Residue replacements in a minibinder against a bacterial DUF3597 protein

The target was a bacterial protein of the DUF3597 family, or possibly one domain of it.

Target sequence: MSIFGNILNKIFHRNQPAQAPRPAPQAAPTPTTPTTAAAPAPATSASVDVEAVLTELATQKGGGGNWRTSIVDLLKLLDLDSSLQARAALGQELGVHAGADGSAEQNIALQKAVWAKLAENGGHVPATLRD

Starting minibinder, 92 residues: SYEKRFRDIKEELKELLRELLKLEDEYRNKGKFKKNSKKFREILKYVLNRYESTKSEYRELKARVSGFRRMKREIENLLKSFEEAKERLRRQ

Folding the sequences together gives this model.
């Protein structure tokens, strides 16, 4: 499993379409209208609000630091390896070579590339995070 | 584990201090960052933001966890070194 693939799974697993709440009273089709009650719809969204998911996760963990702008903090928030070696491998996966591994230049570029890649995979990412 | 969290904080601070000292050297000793310092400002902002986040994480962890005296001392020495370098750079 790729390092970016792990990032993707951690974010998109929180919005799985197969996990719907199941109200107990739906034992048989209702004879009247399916539009009468509260929305029975499971959350079947093709678009994931990545910032909202990560914000909620940061709240649950008591803060995520600068996860919006720091690849180290983002990886820590997702319970993934944030070591220099992991970031170097991620850079190779994403083709990011903005500076020496561990340099501020490289880490900044890594974060932007991750955001861009998440947007390519159906995530909603604000343009300011991608640029 | 708490030991891993303290170790990760220490390594992060060492990395940040190295980056800050590199900026100070390039600015003070080489004059490379005249007024055209967009790159300098971007990197400095990045380093300072990570530092504040890491310092906050340490303070929270220190408040919750007793023990680890050697690791805490090492971290606090790194915090002191970073603050001194930041102040030197600010006065330039």
């Amino acid at each position: 499993m790729s390092i970016f693939g792990n990032i993707l799974n951690k974010i998109f697993h929180r919005n799985q379409p197969a996990q719907a709440p199941r109200p107990a009273p739906q034992a048989a089709p209702t004879p009247t209208t399916p539009t009468t009650a509260a929305a029975p719809a499971p959350a079947t969204s093709a678009s994931v609000d990545v910032e909202a998911v990560l914000t909620e996760l940061a709240t649950q963990k008591g803060g995520g630091g600068n996860w919006r702008t720091s690849i180290v903090d983002l990886l820590k928030l997702l319970d993934l390896d944030s070591s220099l070696q992991a970031r170097a491998a991620l850079g190779q996966e994403l083709g990011v070579h903005a500076g020496a591994d561990g340099s501020a230049e490289q880490n900044i570029a890594l974060q932007k590339a991750v955001w861009a890649k998440l947007a390519e995979n159906g995530g909603h990412v604000p343009a300011t995070l991608r640029d | 584990s708490y030991e891993k969290r303290f170790r990760d904080i220490k390594e992060e601070l060492k990395e940040l201090l190295r980056e800050l000292l590199k900026l100070e050297d390039e600015y003070r000793n080489k004059g490379k960052f005249k007024k055209n310092s967009k790159k300098f400002r971007e990197i400095l902002k990045y380093v300072l933001n990570r530092y504040e986040s890491t310092k906050s994480e340490y303070r929270e962890l220190k408040a919750r966890v007793s023990g680890f005296r050697r690791m805490k001392r090492e971290i606090e020495n790194l915090l002191k070194s970073f603050e001194e370098a930041k102040e030197r750079l600010r006065r330039q």

The site spanned helices and loops of the target. It combined charged residues (D73, K76, R87, E105, K112), hydrophobic ones (V72, L84, I108) and small or polar ones (N66, S70, G102, S103, A104, N107). All structures and effects described here were computed by a structure prediction model, and none was measured. Each variant was made from, and compared with, the best binder so far, called the working design.

1. In binder helix 1, the replacement was E to R at position 15. E15 had no assignable contacts, since the starting design could not be placed reliably on the target. By the model, the variant was less likely to bind. It also lacked a reliable placement, leaving the result unexplained.

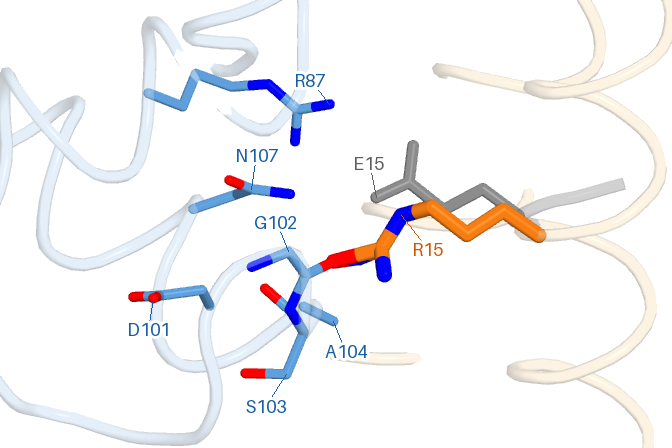
E to R at position 15, with the old side chain gray, the new one orange and target residues, including R87, D101 and G102, blue. Each close-up shows one of several predicted models, with close polar atoms joined by dashes; the text goes by what most predictions agree on, which may be fewer bonds.

2. Helix 2 received S to R at position 53, where the serine had no known partner. This was expected to reduce affinity. The pose remained uncertain, so no structural cause could be given.

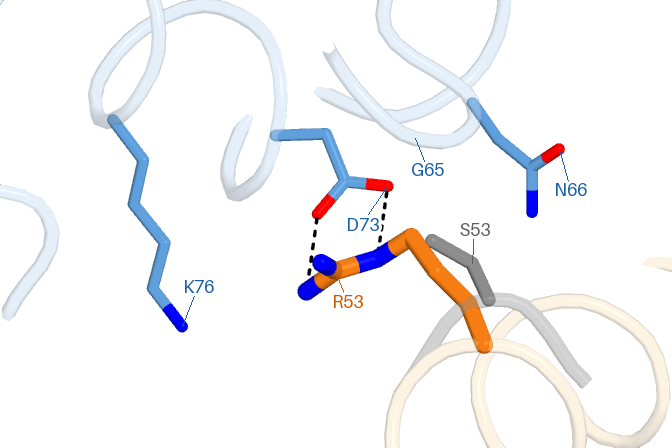
S to R at position 53, with target G65, N66, D73 and K76.

3. E to K at position 12 reversed the charge of a helix 1 residue whose contacts were undefined. The model made binding less likely, and gave the lysine no dependable contacts either.

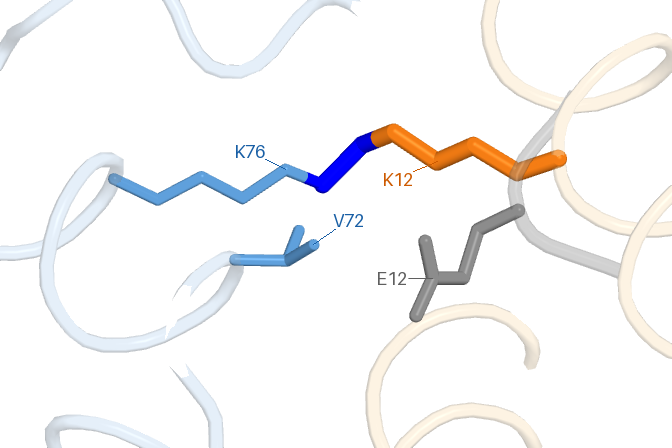
E to K at position 12, with target V72 and K76.

4. Another helix 1 glutamate without an established partner was changed, E to R at position 19. Reduced affinity was expected, and the pose stayed unresolved. The three charge reversals together suggested that this side of helix 1 was better left without added positive charge.

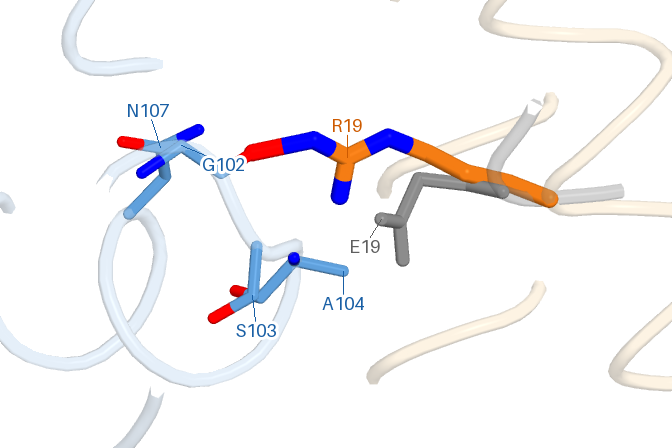
E to R at position 19, with target G102, S103, A104 and N107.

5. This variant combined E to Q at position 12 with S to P at position 53, both still without defined contacts. It was less likely to bind, by the model, and the starting design was retained. No clear pose emerged. Proline may have disturbed helix 2, but its effect could not be separated from the loss of the acid.

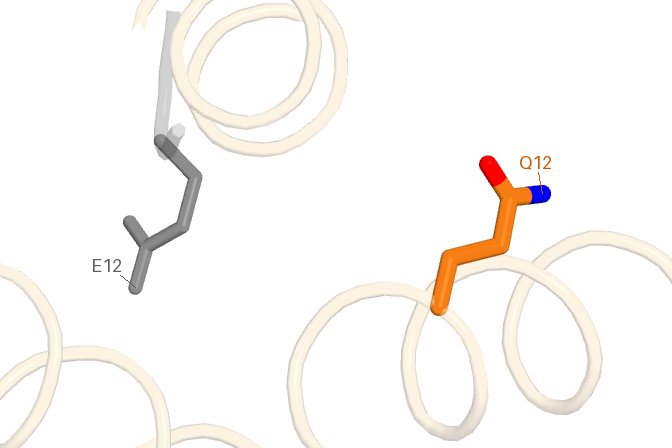
E to Q at position 12, with the old binder laid onto the new pose and no target residue close enough to draw.

6. E to D at position 19 shortened a helix 1 side chain that had no assigned partner. The replacement was expected to enhance affinity, and the variant became the working design. The binder now took a defined pose, with D19 resting against target A104 and hydrogen bonding to its backbone. A short carboxylate may have met that backbone more neatly than glutamate, while arginine offered no comparable acceptor.

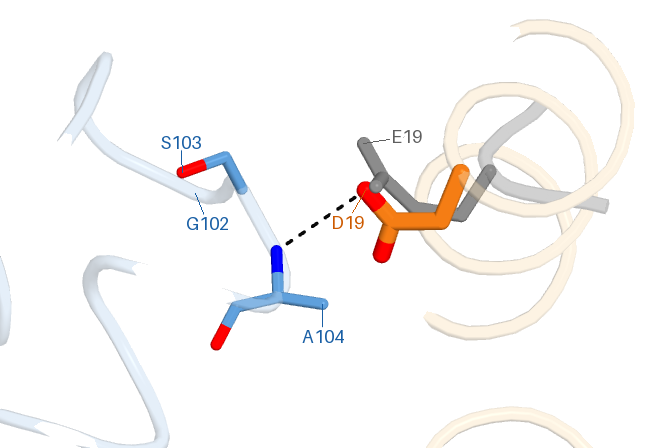
E to D at position 19, with target G102, S103 and A104.

7. E to V at position 15 replaced a glutamate that now formed a salt bridge with target R87. The model rated this variant more likely to bind, and it was carried forward. V15 lay against target L84 and G102, binder E12 took over the bridge to R87, and binder K4 paired with target D81. A nonpolar side chain probably suited the L84 patch, although the change had costs: binder D8 approached the like-charged D81, D19 stopped packing against target A104, and binder E42 lost its bridge to target K112.

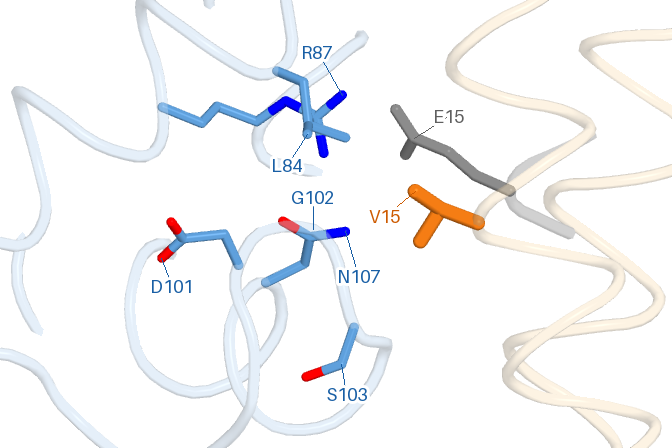
E to V at position 15, with target residues including L84, R87 and G102.

8. The replacements were R to Y at position 59, in helix 2, and E to R at position 84, in helix 3. Neither original residue touched the target consistently. Predicted affinity was essentially unchanged, and the pair was not adopted. The new side chains also made no lasting contact, which probably explained their neutrality.

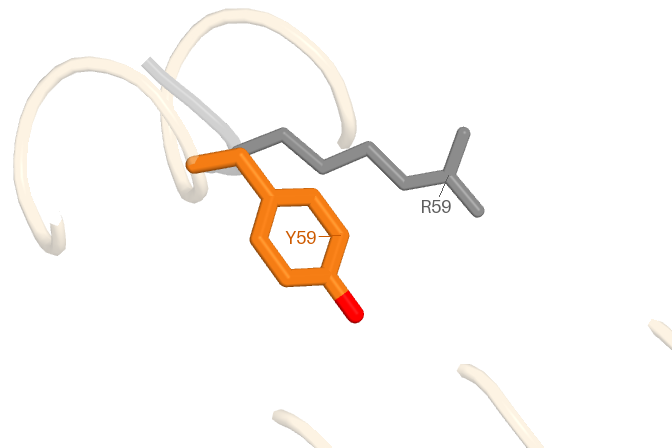
R to Y at position 59, with no target residue near enough to show.

9. K to A at position 34, in a loop, was paired with S to R at position 53. K34 had no stable contact, and S53 only grazed target N66. Together they were expected to enhance affinity, and both entered the working design. A34 remained unengaged, while R53 reached target G65 and formed a salt bridge with target D73, though binder E57 also drew near that acid. The bridge was a plausible cause, but it was not isolated. The same arginine had been unfavorable in variant 2, so any benefit apparently depended on the other replacements present.

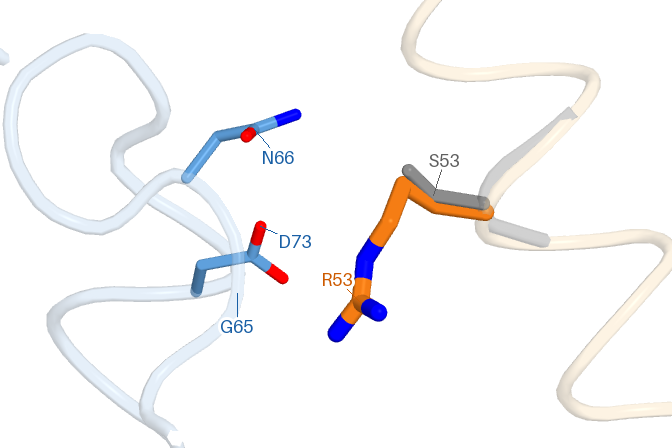
S to R at position 53, with target G65, N66 and D73.

10. V to F at position 15 enlarged a side chain that, at this stage, touched only target G102. By the model, binding became less likely. F15 contacted target L84 as well, binder D19 and E42 regained their lost contacts, and binder R50 met target S70. However, the K4 and E12 salt bridges disappeared, as did a hydrogen bond from binder R18 to the backbone of target D101. The rigid ring may have displaced helix 1.

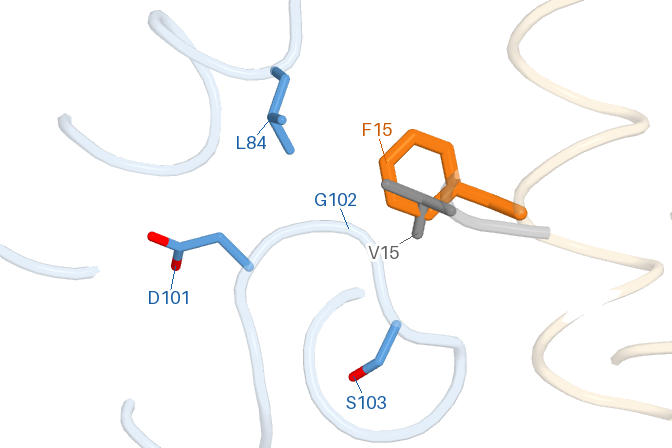
V to F at position 15, with target L84, D101, G102 and S103.

11. R to M at position 50 altered a helix 2 residue that leaned on target V72 and formed a salt bridge with target D73. The expected result was reduced affinity, so arginine stayed. M50 kept the V72 contact but not the bridge, suggesting that hydrophobic packing alone was insufficient here, even with binder E57 no longer close to D73.

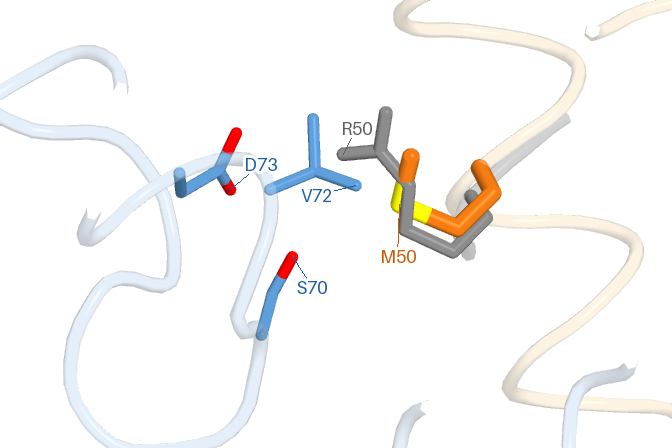
R to M at position 50, with target S70, V72 and D73.

12. The same arginine, with the same contacts, underwent R to H at position 50. The variant was about as likely to bind, by the model, and was not adopted. H50 only brushed target V72 and N107, and binder E57 again left target D73. The salt bridge therefore seemed dispensable, and histidine's polarity may have suited these surroundings better than methionine did.

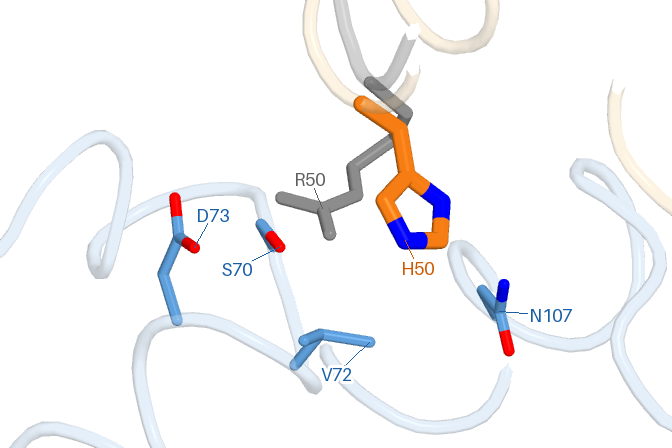
R to H at position 50, with target S70, V72, D73 and N107.

13. V to M at position 15 was combined with Y to D at position 46. V15 had touched target G102, and Y46, in helix 2, had covered target A104, N107 and I108. Enhanced affinity was expected, and this became the working design. M15 stretched across target L84, G102 and S103, while D46 kept the A104 contact and hydrogen bonded to N107. Binder N49 gained hydrogen bonds to target N66 and S70, and D19 packed against A104 again. Binder R18 lost its hydrogen bond, R50 lost its bridge to target D73, and E57 was no longer near that acid. Flexible methionine may have fitted where phenylalanine could not, and aspartate may have let helix 2 settle closer, but neither could be credited alone.

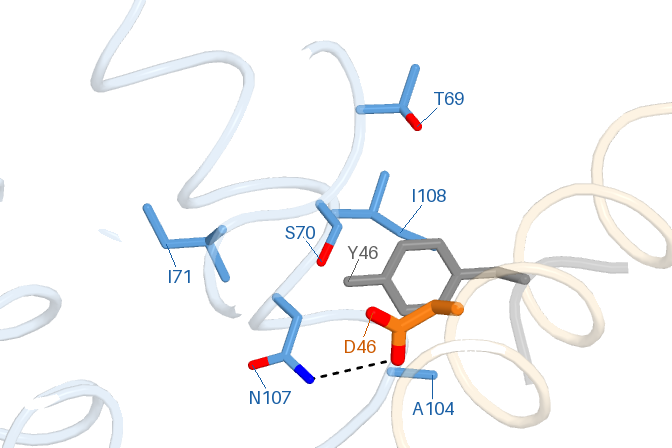
Y to D at position 46, with target residues including A104, N107 and I108.

14. E to D at position 12 removed one methylene from the residue bridging to target R87. The model made this variant far less likely to bind. The binder could no longer be placed with confidence. Since the charge was preserved, glutamate's reach probably mattered, and aspartate's weaker helix preference may have contributed.

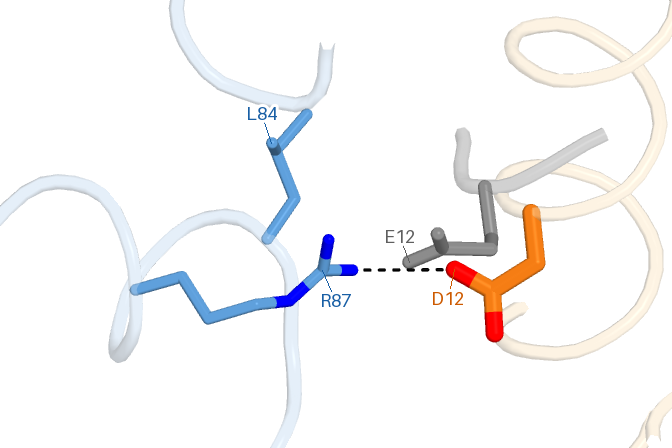
E to D at position 12, with target L84 and R87.

15. Helix 2 received R to L at position 50 and K to R at position 55. R50 had rested on target V72, near the like-charged target R87, whereas K55 had no regular partner. A large reduction in affinity was expected. No reliable pose remained, and position 50, being in the interface, was the likelier cause.

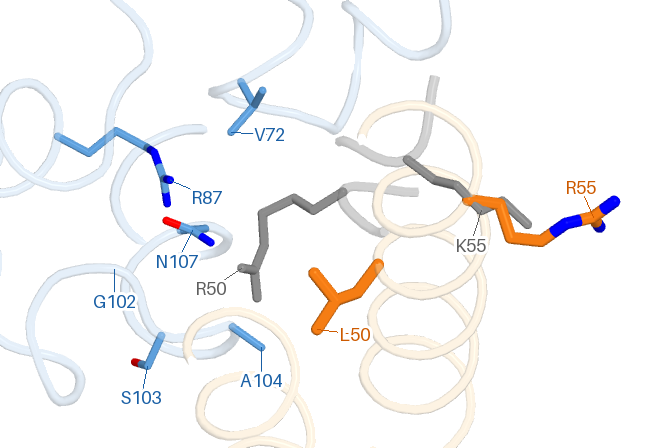
R to L at position 50 and K to R at position 55, laid onto the earlier design's pose, with target residues including V72, R87 and N107.

16. R to L at position 50 was then made alone, again replacing the arginine beside target V72 and R87. This variant too was far less likely to bind, by the model. Leucine was thus sufficient to unsettle the pose. Taken with methionine and histidine, which were tried in an earlier working design, it suggested a preference for a polar side chain here.

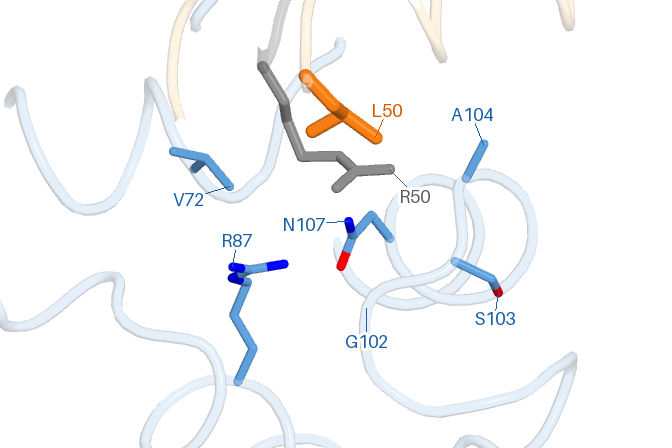
R to L at position 50, with target residues including V72, R87 and N107.

17. K to R at position 86 exchanged a helix 3 residue that had no persistent target contact. Expected affinity stayed about level, and lysine was retained. The arginine found no partner either, as seemed reasonable for a conservative change outside the interface.

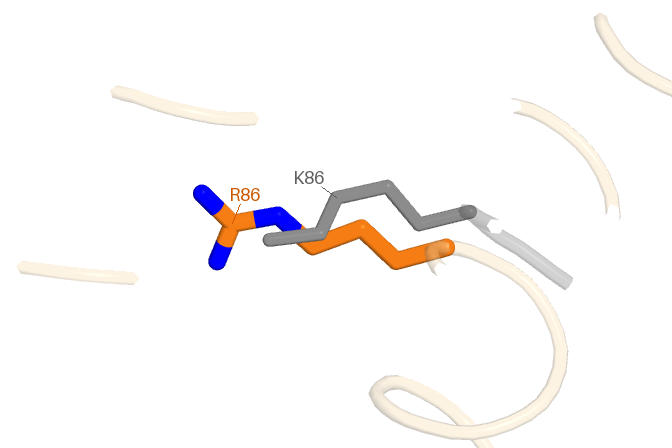
K to R at position 86, with no target residue within drawing range.

18. K to Y at position 30, in helix 1, accompanied V to A at position 65, in a loop. Neither original residue engaged the target steadily. The pair was expected to reduce affinity and was set aside. The new residues also stayed unengaged, and binder R50 gained a hydrogen bond to the backbone of target G102, so the contacts did not explain the decline.

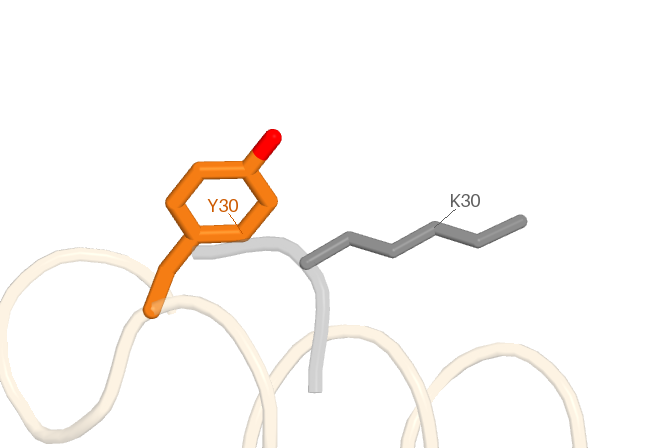
K to Y at position 30, with the old binder laid onto the new pose and no target residue near enough to draw.

The best design was variant 13, which by the model was far more likely to bind than the starting design and had a confidently predicted interface. Relative to the start, it carried M15, D19, A34, D46 and R53.

Final sequence: SYEKRFRDIKEELKMLLRDLLKLEDEYRNKGKFAKNSKKFREILKDVLNRYERTKSEYRELKARVSGFRRMKREIENLLKSFEEAKERLRRQ

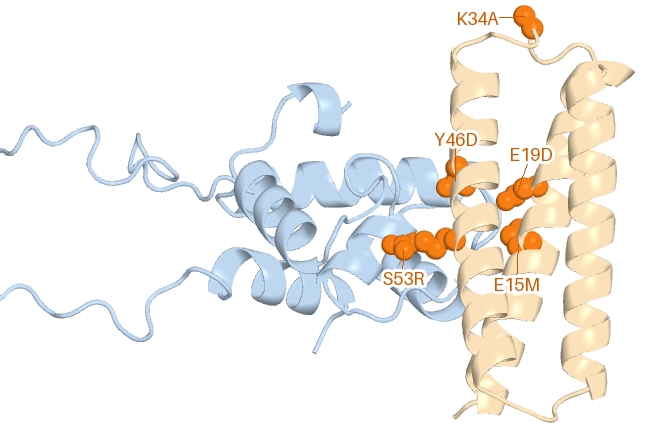
The final complex, with the target pale blue, the binder pale orange and side chains that differ from the start as orange spheres.

The predictions favored a largely polar interface carried by binder helices 1 and 2. On helix 1, they favored a full-length glutamate at position 12 to reach target R87, a moderately sized nonpolar residue at 15 against target L84 and G102, and a short acid at 19 against the backbone of target A104. On helix 2, the favored design had D46 bonded to target N107, a polar residue at 50 beside target V72, and R53 paired with target D73, although the gains with D46 and R53 came only in combination with other replacements. Binder N49 hydrogen bonded to target N66, S70 and D73, binder I43 lay against target A104 and E105, and binder K22, E42 and E57 formed salt bridges with target E105, K112 and K76, respectively. None of these five was varied.

The predictions disfavored aspartate at 12, phenylalanine at 15, methionine or leucine at 50 and, in the starting design, positive charge at 12, 15 or 19. Variants changed only outside the interface brought no predicted gain.